A binder for this site on a protein-tyrosine-phosphatase from Streptomycetaceae has to settle across helices and loops in which oily side chains lie close to charges of both signs. The chemical problem is to cover that mixed surface without stranding polar groups away from water. Every structure and effect described here comes from computation, and none has been confirmed by experiment.

Target sequence: MTATSATTVANLRDLGGTPLPGGRTVRSGLVFRSGQLDRLDLEADRVVAALELRTVLDFRTDVERAEHPDRIPAGARLLIADVLADKVNADIGGAEDSEGSGGPGKIPAAQLKDMLSDPVVAEEHLGGGKAQALFASVYRSLVSSGSAQAAYRLMLTELADPGAGPLLFHCTAGKDRTGWGATVILSLLGADDETLMDEYLSVNPAVRIAFAPLIEKFTAAGGDPDLALALIGVFPSYLEAALEEVDTRYGSMEKYVREGLGVPDGTVEALRARLTA

Starting binder, a two-helix miniprotein of 67 residues: MSEEEEEEEEERELLREFLAFMKDILDLIKLVLSDDDDDDDEEVRDLYNFLKRAKKKAEEELRRRRR

Predicted starting complex, target first:
Amino acid sequence: MTATSATTVANLRDLGGTPLPGGRTVRSGLVFRSGQLDRLDLEADRVVAALELRTVLDFRTDVERAEHPDRIPAGARLLIADVLADKVNADIGGAEDSEGSGGPGKIPAAQLKDMLSDPVVAEEHLGGGKAQALFASVYRSLVSSGSAQAAYRLMLTELADPGAGPLLFHCTAGKDRTGWGATVILSLLGADDETLMDEYLSVNPAVRIAFAPLIEKFTAAGGDPDLALALIGVFPSYLEAALEEVDTRYGSMEKYVREGLGVPDGTVEALRARLTA
Amino acid sequence: MSEEEEEEEEERELLREFLAFMKDILDLIKLVLSDDDDDDDEEVRDLYNFLKRAKKKAEEELRRRRR
Repeated sequence: MTATSATTVANLRDLGGTPLPGGRTVRSGLVFRSGQLDRLDLEADRVVAALELRTVLDFRTDVERAEHPDRIPAGARLLIADVLADKVNADIGGAEDSEGSGGPGKIPAAQLKDMLSDPVVAEEHLGGGKAQALFASVYRSLVSSGSAQAAYRLMLTELADPGAGPLLFHCTAGKDRTGWGATVILSLLGADDETLMDEYLSVNPAVRIAFAPLIEKFTAAGGDPDLALALIGVFPSYLEAALEEVDTRYGSMEKYVREGLGVPDGTVEALRARLTA
Repeated sequence: MSEEEEEEEEERELLREFLAFMKDILDLIKLVLSDDDDDDDEEVRDLYNFLKRAKKKAEEELRRRRR
């Protein structure tokens, strides 16, 4: 066991090596995805250091970045492309949610009771496929949201620049905002549906391991483990919803990229030339 | 640091990671919420409010473990 095989960054992986039709692969060492870099041990993490990252593209909101500031490797620039910018600054429940009360800060009894009955109440609110339907809608919105489209346009534009060097893109968990970004890249490079789905679902084993103690407590109290996974991991139906939305709105991934994201054909060709071996 | 202190720190780190995931989830759900509370997606708003309360409970638990 060596320190060089361990990383302090969750869900870190190279998209390189992904199989493409005709015996081709995605070129290694150029495009990486992960969860957030707030725990990156800049002095000890030799895995990340070896990547020689030149760009970190952060999909997170202002609040997420303030609460968990990234640790950026030397030589890398940080680009911010908040996928959720259109919605986070809206007055929907407020992210900070201080309530403005100067009082003692007691939690209302009804709210506390709901929290104490979490597995039963969770099934009422999220069971029967409700969590999955919610996230299918979320994934459709990742396709159509203006701020999401702007963020993915920036990602593709940066990846197409041969002088950009290795790029890592991430959100908080590295599964949803990041997962759709990865799917768009791989689809443009020609990956088939099975490859797209396999890469997308590959986050689930690590998530199960990371949250095993919480999942065990939830399950022991009567909770459905698939309900927990619907929230902390990913399901095939989420990605399928996004892909269907691309097809419905634009007709193809290529048209989504050109017309929805606003990425010119020449940029797509440069990206393909750079990232395909 | 004692073994007991190390175990407590590991539990706090797990809870912090869970809270970050909950924040991520709550922000994602905002993609499908309306600015107008009268819109038709009452189930989505109920789910959002439930998860927001669950996040607050986890925050209180983290605070209690620091003390």

Each mutant is made from the incumbent, the best design so far, and compared with it.

The first change is L47I, in the binder's second helix, where Leu47 rests against target His125, Leu126 and Leu134. The predicted effect is positive. Ile47 keeps both leucines and exchanges His125 for Lys130. Elsewhere, binder Phe18 gains target Leu116 and binder Tyr48 gains target Ile92, while binder Ala20 leaves target His68. The two isomers are similarly hydrophobic, so the benefit probably comes from shape, with the earlier branch of isoleucine seating the helix better. This mutant becomes the incumbent.

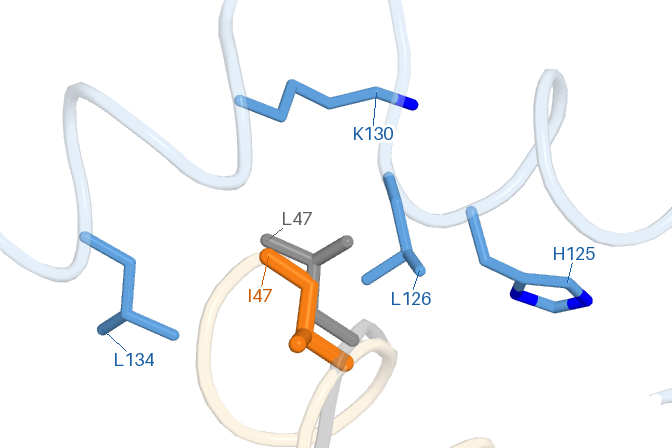
L47I, with the old side chain in gray, the new one in orange and target His125, Leu126, Lys130 and Leu134 in blue. These views use one predicted model apiece and draw its polar contacts as dashes; the text counts only contacts that most of the models share.

L31Y alters the first helix, where Leu31 lies among target Leu84, Lys87, Ser141 and Leu142. Predicted affinity falls sharply. Tyr31 forms hydrogen bonds to target Ser145 and the backbone of Ser141, but loses Lys87 and Leu142. The ring is probably too bulky for a space that suits leucine, and the new bonds do not compensate. Leu31 stays.

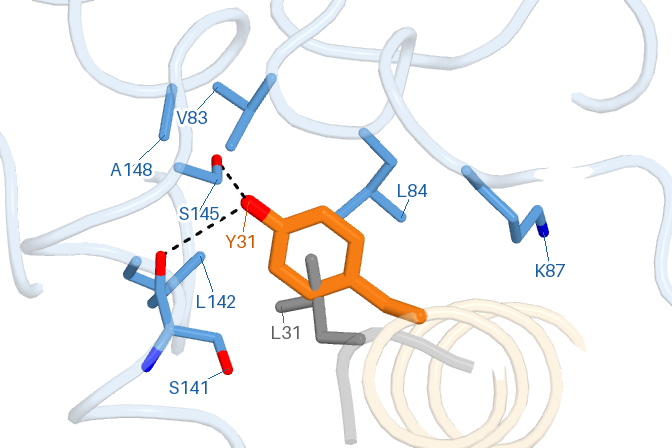
L31Y beside target Leu84, Lys87, Ser141, Leu142 and Ser145.

E60N removes a charge from the second helix at a residue with no lasting contact with the target. It is predicted to be tolerated, without gain. Asn60 only grazes target Ile107, presumably too lightly to matter, and the change is not kept.

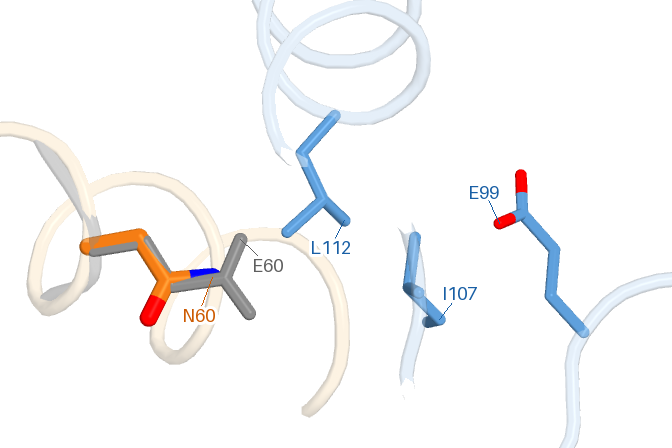
E60N near target Glu99, Ile107 and Leu112.

In the first helix, I29E replaces an isoleucine that leans on target Leu134. The change is predicted to be severely damaging. Glu29 still reaches Leu134, while binder Leu33 loses target Ile92. A carboxylate held against a leucine likely gives up water without finding a partner, so a contact can persist and still become unfavorable. Ile29 is retained.

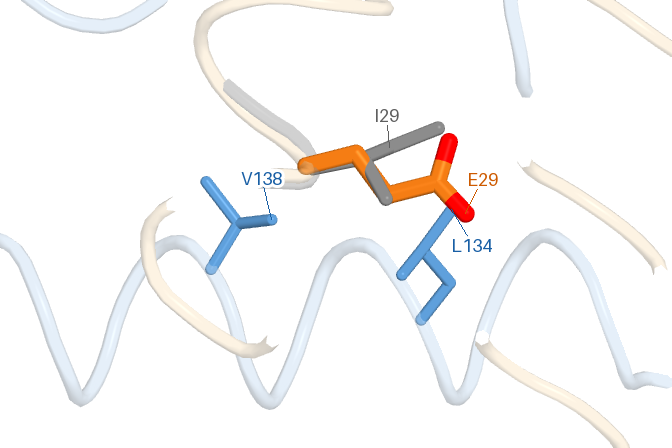
I29E with target Leu134 and Val138.

K56F puts an aromatic ring in the second helix, where the incumbent's Lys56 touches target Ser98. Predicted affinity holds level. Phe56 lies against target Gly103 and Ile107 instead, in a glycine-rich stretch that may be too mobile to reward packing. The incumbent stands.

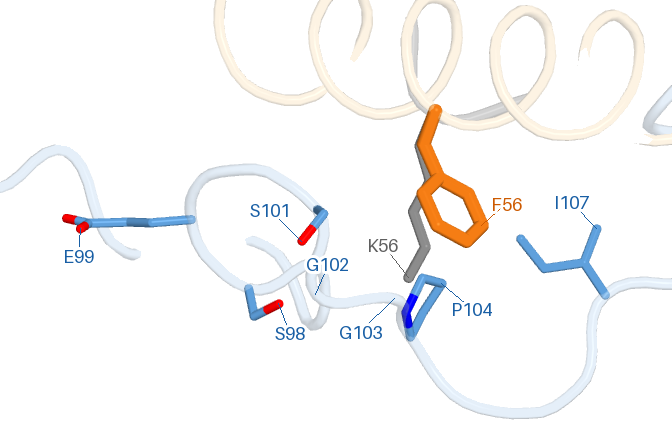
K56F alongside target Ser98, Glu99, Gly103 and Ile107.

R53A trims a second-helix arginine that has no consistent target partner. The predicted effect is neutral. Ala53 brushes target Leu112 and Leu116, while binder Phe18 loses target Leu116 and binder Phe50 loses target Val121. The arginine appears to contribute little, but removing it earns nothing, so it remains.

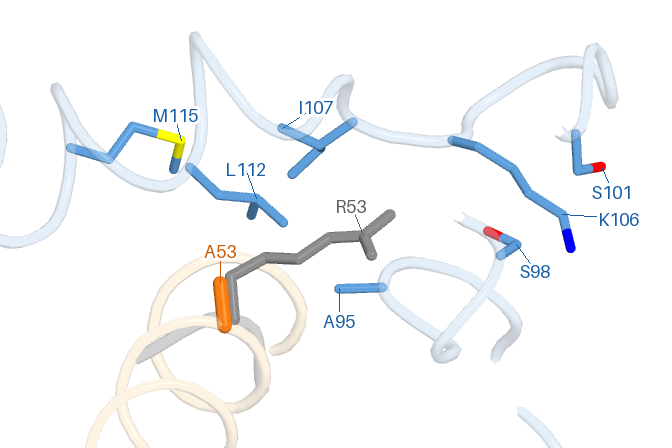
R53A with target Ile107, Leu112 and Met115 among the surrounding residues.

N49S shortens another second-helix residue that makes no regular contact with the target. It is expected to leave affinity much as it was. Ser49 is equally unengaged, and one small polar group probably serves as well as another here. The mutant is set aside.

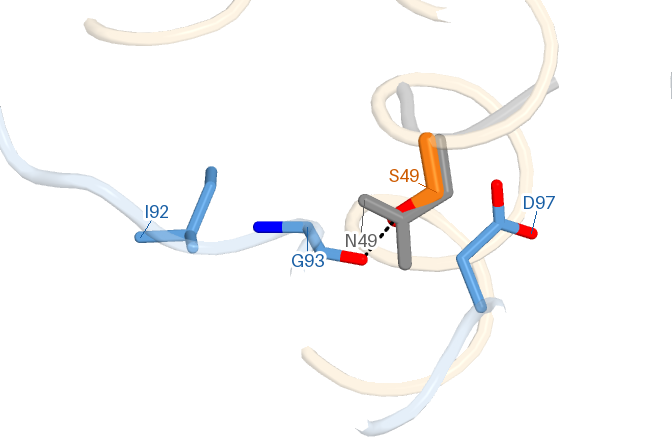
N49S near target Ile92, Gly93 and Asp97.

K56Y returns to binder Lys56 and its contact with target Ser98. The change is predicted to be tolerated, and no more. Tyr56 finds no stable partner. Since lysine, phenylalanine and tyrosine fare alike, this position seems to carry little of the interface, and the lysine stays.

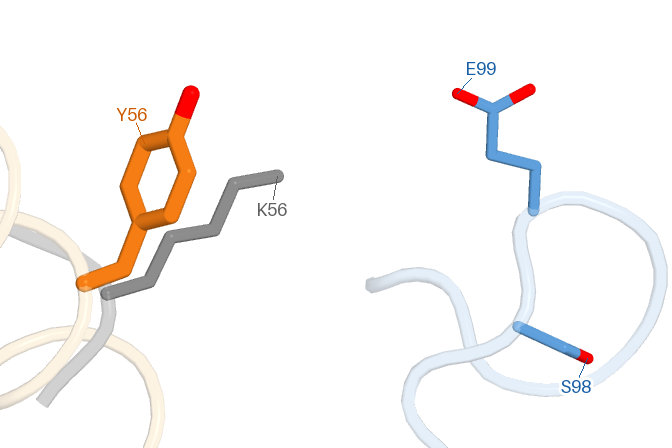
K56Y beside target Ser98 and Glu99.

E43D shortens an acidic side chain in the second helix that lies against target Lys130. Predicted affinity is essentially unchanged. Asp43 keeps both the contact and the negative charge, which suggests that exact reach is unimportant here. Glu43 is kept.

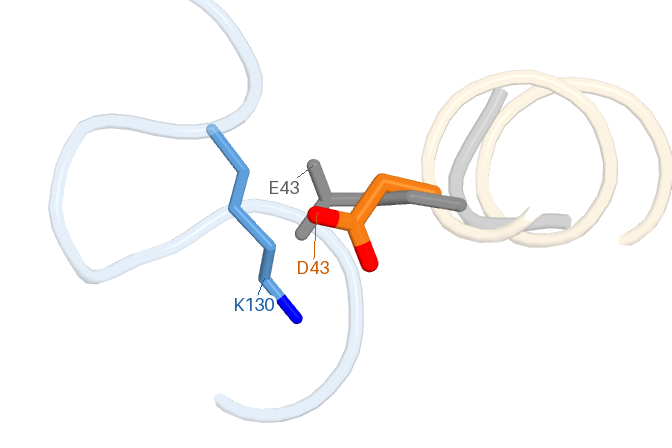
E43D and target Lys130.

I47N places an amide where the incumbent's Ile47 meets target Leu126, Lys130 and Leu134. The predicted effect is strongly negative. Asn47 holds only Leu126, and the binder shifts on the target. Binder Leu33 and Tyr48 lose target Ile92, and binder Leu51 loses target Leu231. Binder Asp27 picks up target Val88 and binder Lys30 pairs with target Asp91, but this does not rescue the mutant. Taken with the leucine and isoleucine results, this suggests that position 47 is a hydrophobic anchor for its helix. Ile47 stays.

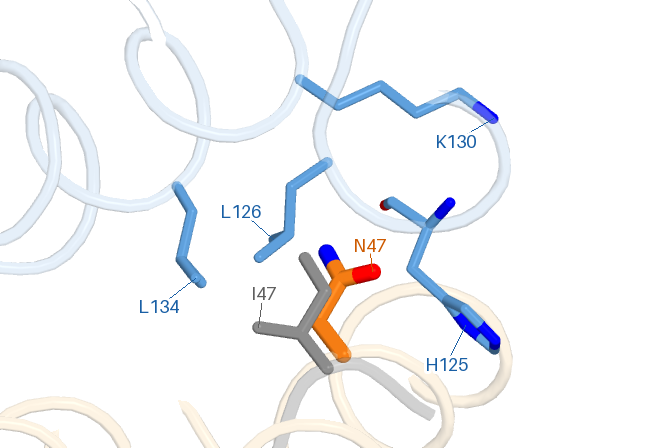
I47N among target His125, Leu126, Lys130 and Leu134.

N49L offers a nonpolar side chain in place of the binder's unengaged Asn49. Its predicted effect is negligible. Leu49 just skims target Gly93 and Gly94, which have no side chains to pack against. As with serine, there is probably too little contact for the chemistry to count, and the change is dropped.

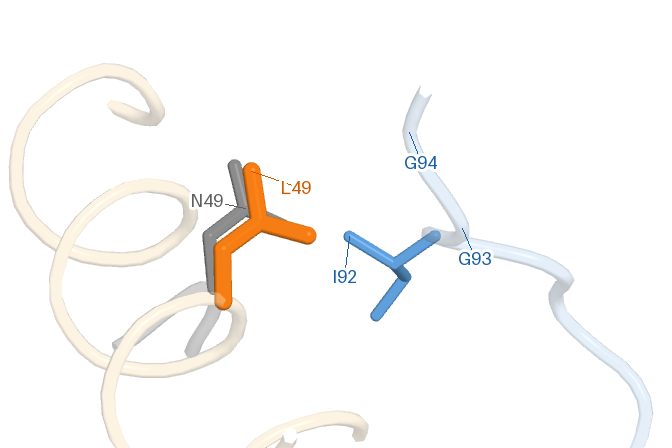
N49L next to target Ile92, Gly93 and Gly94.

L33Q makes a first-helix residue polar where Leu33 touches target Ile92. Predicted affinity neither rises nor falls appreciably. Gln33 keeps Ile92 and forms a backbone hydrogen bond with target Lys87, while binder Phe18 loses target Leu116. The position may be exposed enough for glutamine to pack with its stem and keep its amide in water. The incumbent is unchanged.

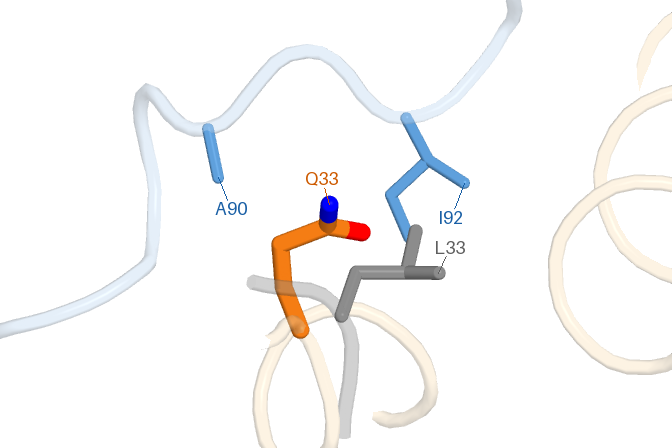
L33Q with target Ala90 and Ile92.

Earlier in the first helix, L14H replaces a leucine that sits on target Phe211 and Pro213. The change is expected to reduce affinity. His14 keeps Pro213 but loses Phe211, although binder Lys52 gains a salt bridge to target Asp91 elsewhere. The flat, more polar imidazole likely covers this oily patch less well than leucine, which is retained.

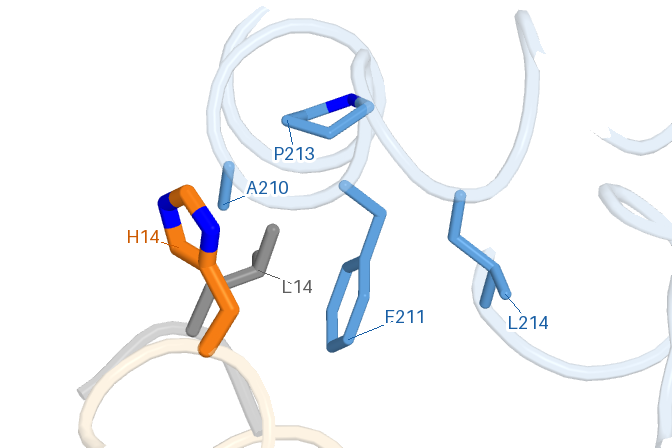
L14H against target Ala210, Phe211, Pro213 and Leu214.

F21L shrinks a first-helix side chain that contacts target Ala173, Lys175, Phe211 and Ile232. It is predicted to be tolerated, with no advantage. Leu21 gives up Ala173 and Lys175 but holds Phe211 and Ile232, and binder Glu13 now packs against target Arg39. The retained hydrophobic contacts may be the ones that matter, making an aromatic ring optional. Phe21 remains.

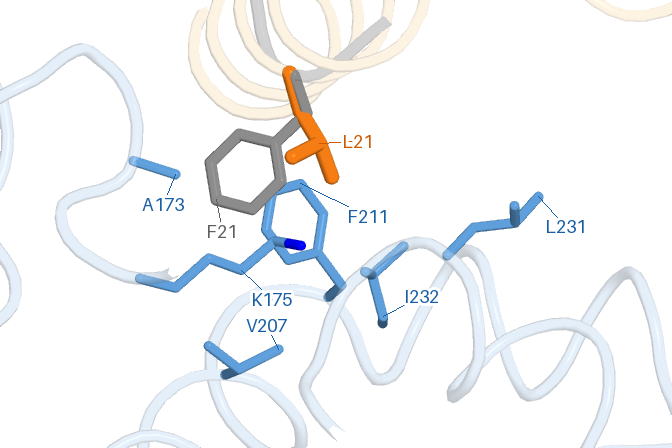
F21L surrounded by target Ala173, Lys175, Phe211 and Ile232.

K30E reverses a charge in the first helix, where Lys30 has only glancing contact with target Lys87, Val88, Ala90 and Ile92. Predicted affinity rises. Glu30 settles along the target loop from Lys87 to Ala90. It forms a salt bridge with Lys87, a backbone-to-backbone hydrogen bond with Val88 and a hydrogen bond to the backbone of Ala90. Binder Asp27 also pairs with target Lys87, and binder Ala20 regains target His68, while binder Leu28 and Leu31 lose target Arg177 and Leu142, respectively. Replacing a like charge near Lys87 with an opposite one probably lets the loop draw close. The change is carried forward.

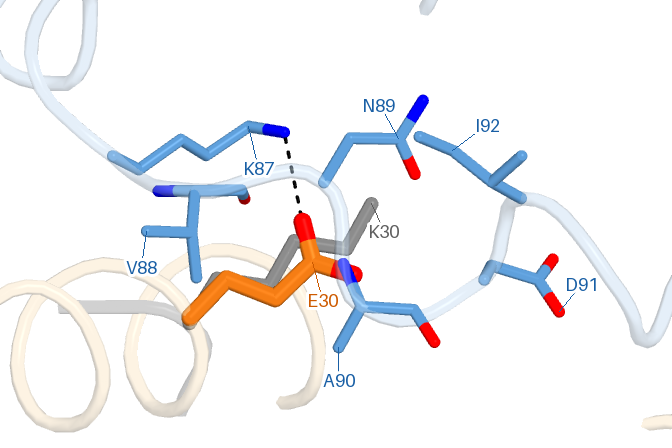
K30E along the target loop from Lys87 to Ile92.

The best design overall is L47I/K30E, which has a confidently modelled interface and is predicted to bind far better than the starting design.

Final sequence: MSEEEEEEEEERELLREFLAFMKDILDLIELVLSDDDDDDDEEVRDIYNFLKRAKKKAEEELRRRRR

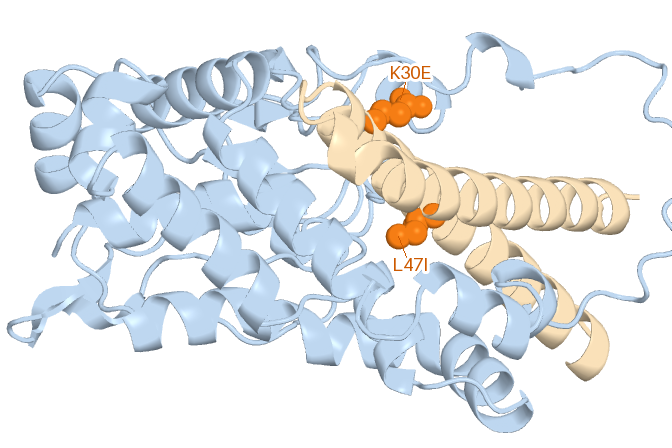
The whole final complex, with the target in pale blue, the binder in pale orange and the side chains changed by L47I/K30E as orange spheres.

For this target, the predictions favor hydrophobic anchors on both binder helices, supported by a matched charge. They favor isoleucine at binder position 47 against target Leu126 and Leu134, isoleucine at 29 on target Leu134, leucine at 31 near target Leu84 and Ser141, and leucine at 14 on target Phe211 and Pro213. Binder position 21 accepts phenylalanine or leucine, and position 30 does better with glutamate facing target Lys87. Binder Phe18, Leu28, Phe50 and Asp24, the last paired with target Arg177, also make extensive modelled contacts, though their importance is untested.

Binder positions 33, 43, 49, 53, 56 and 60 are indifferent to the changes tried. The predictions argue against polar or charged side chains at 14, 29 and 47, and against a bulky ring at 31, even one that brings new hydrogen bonds.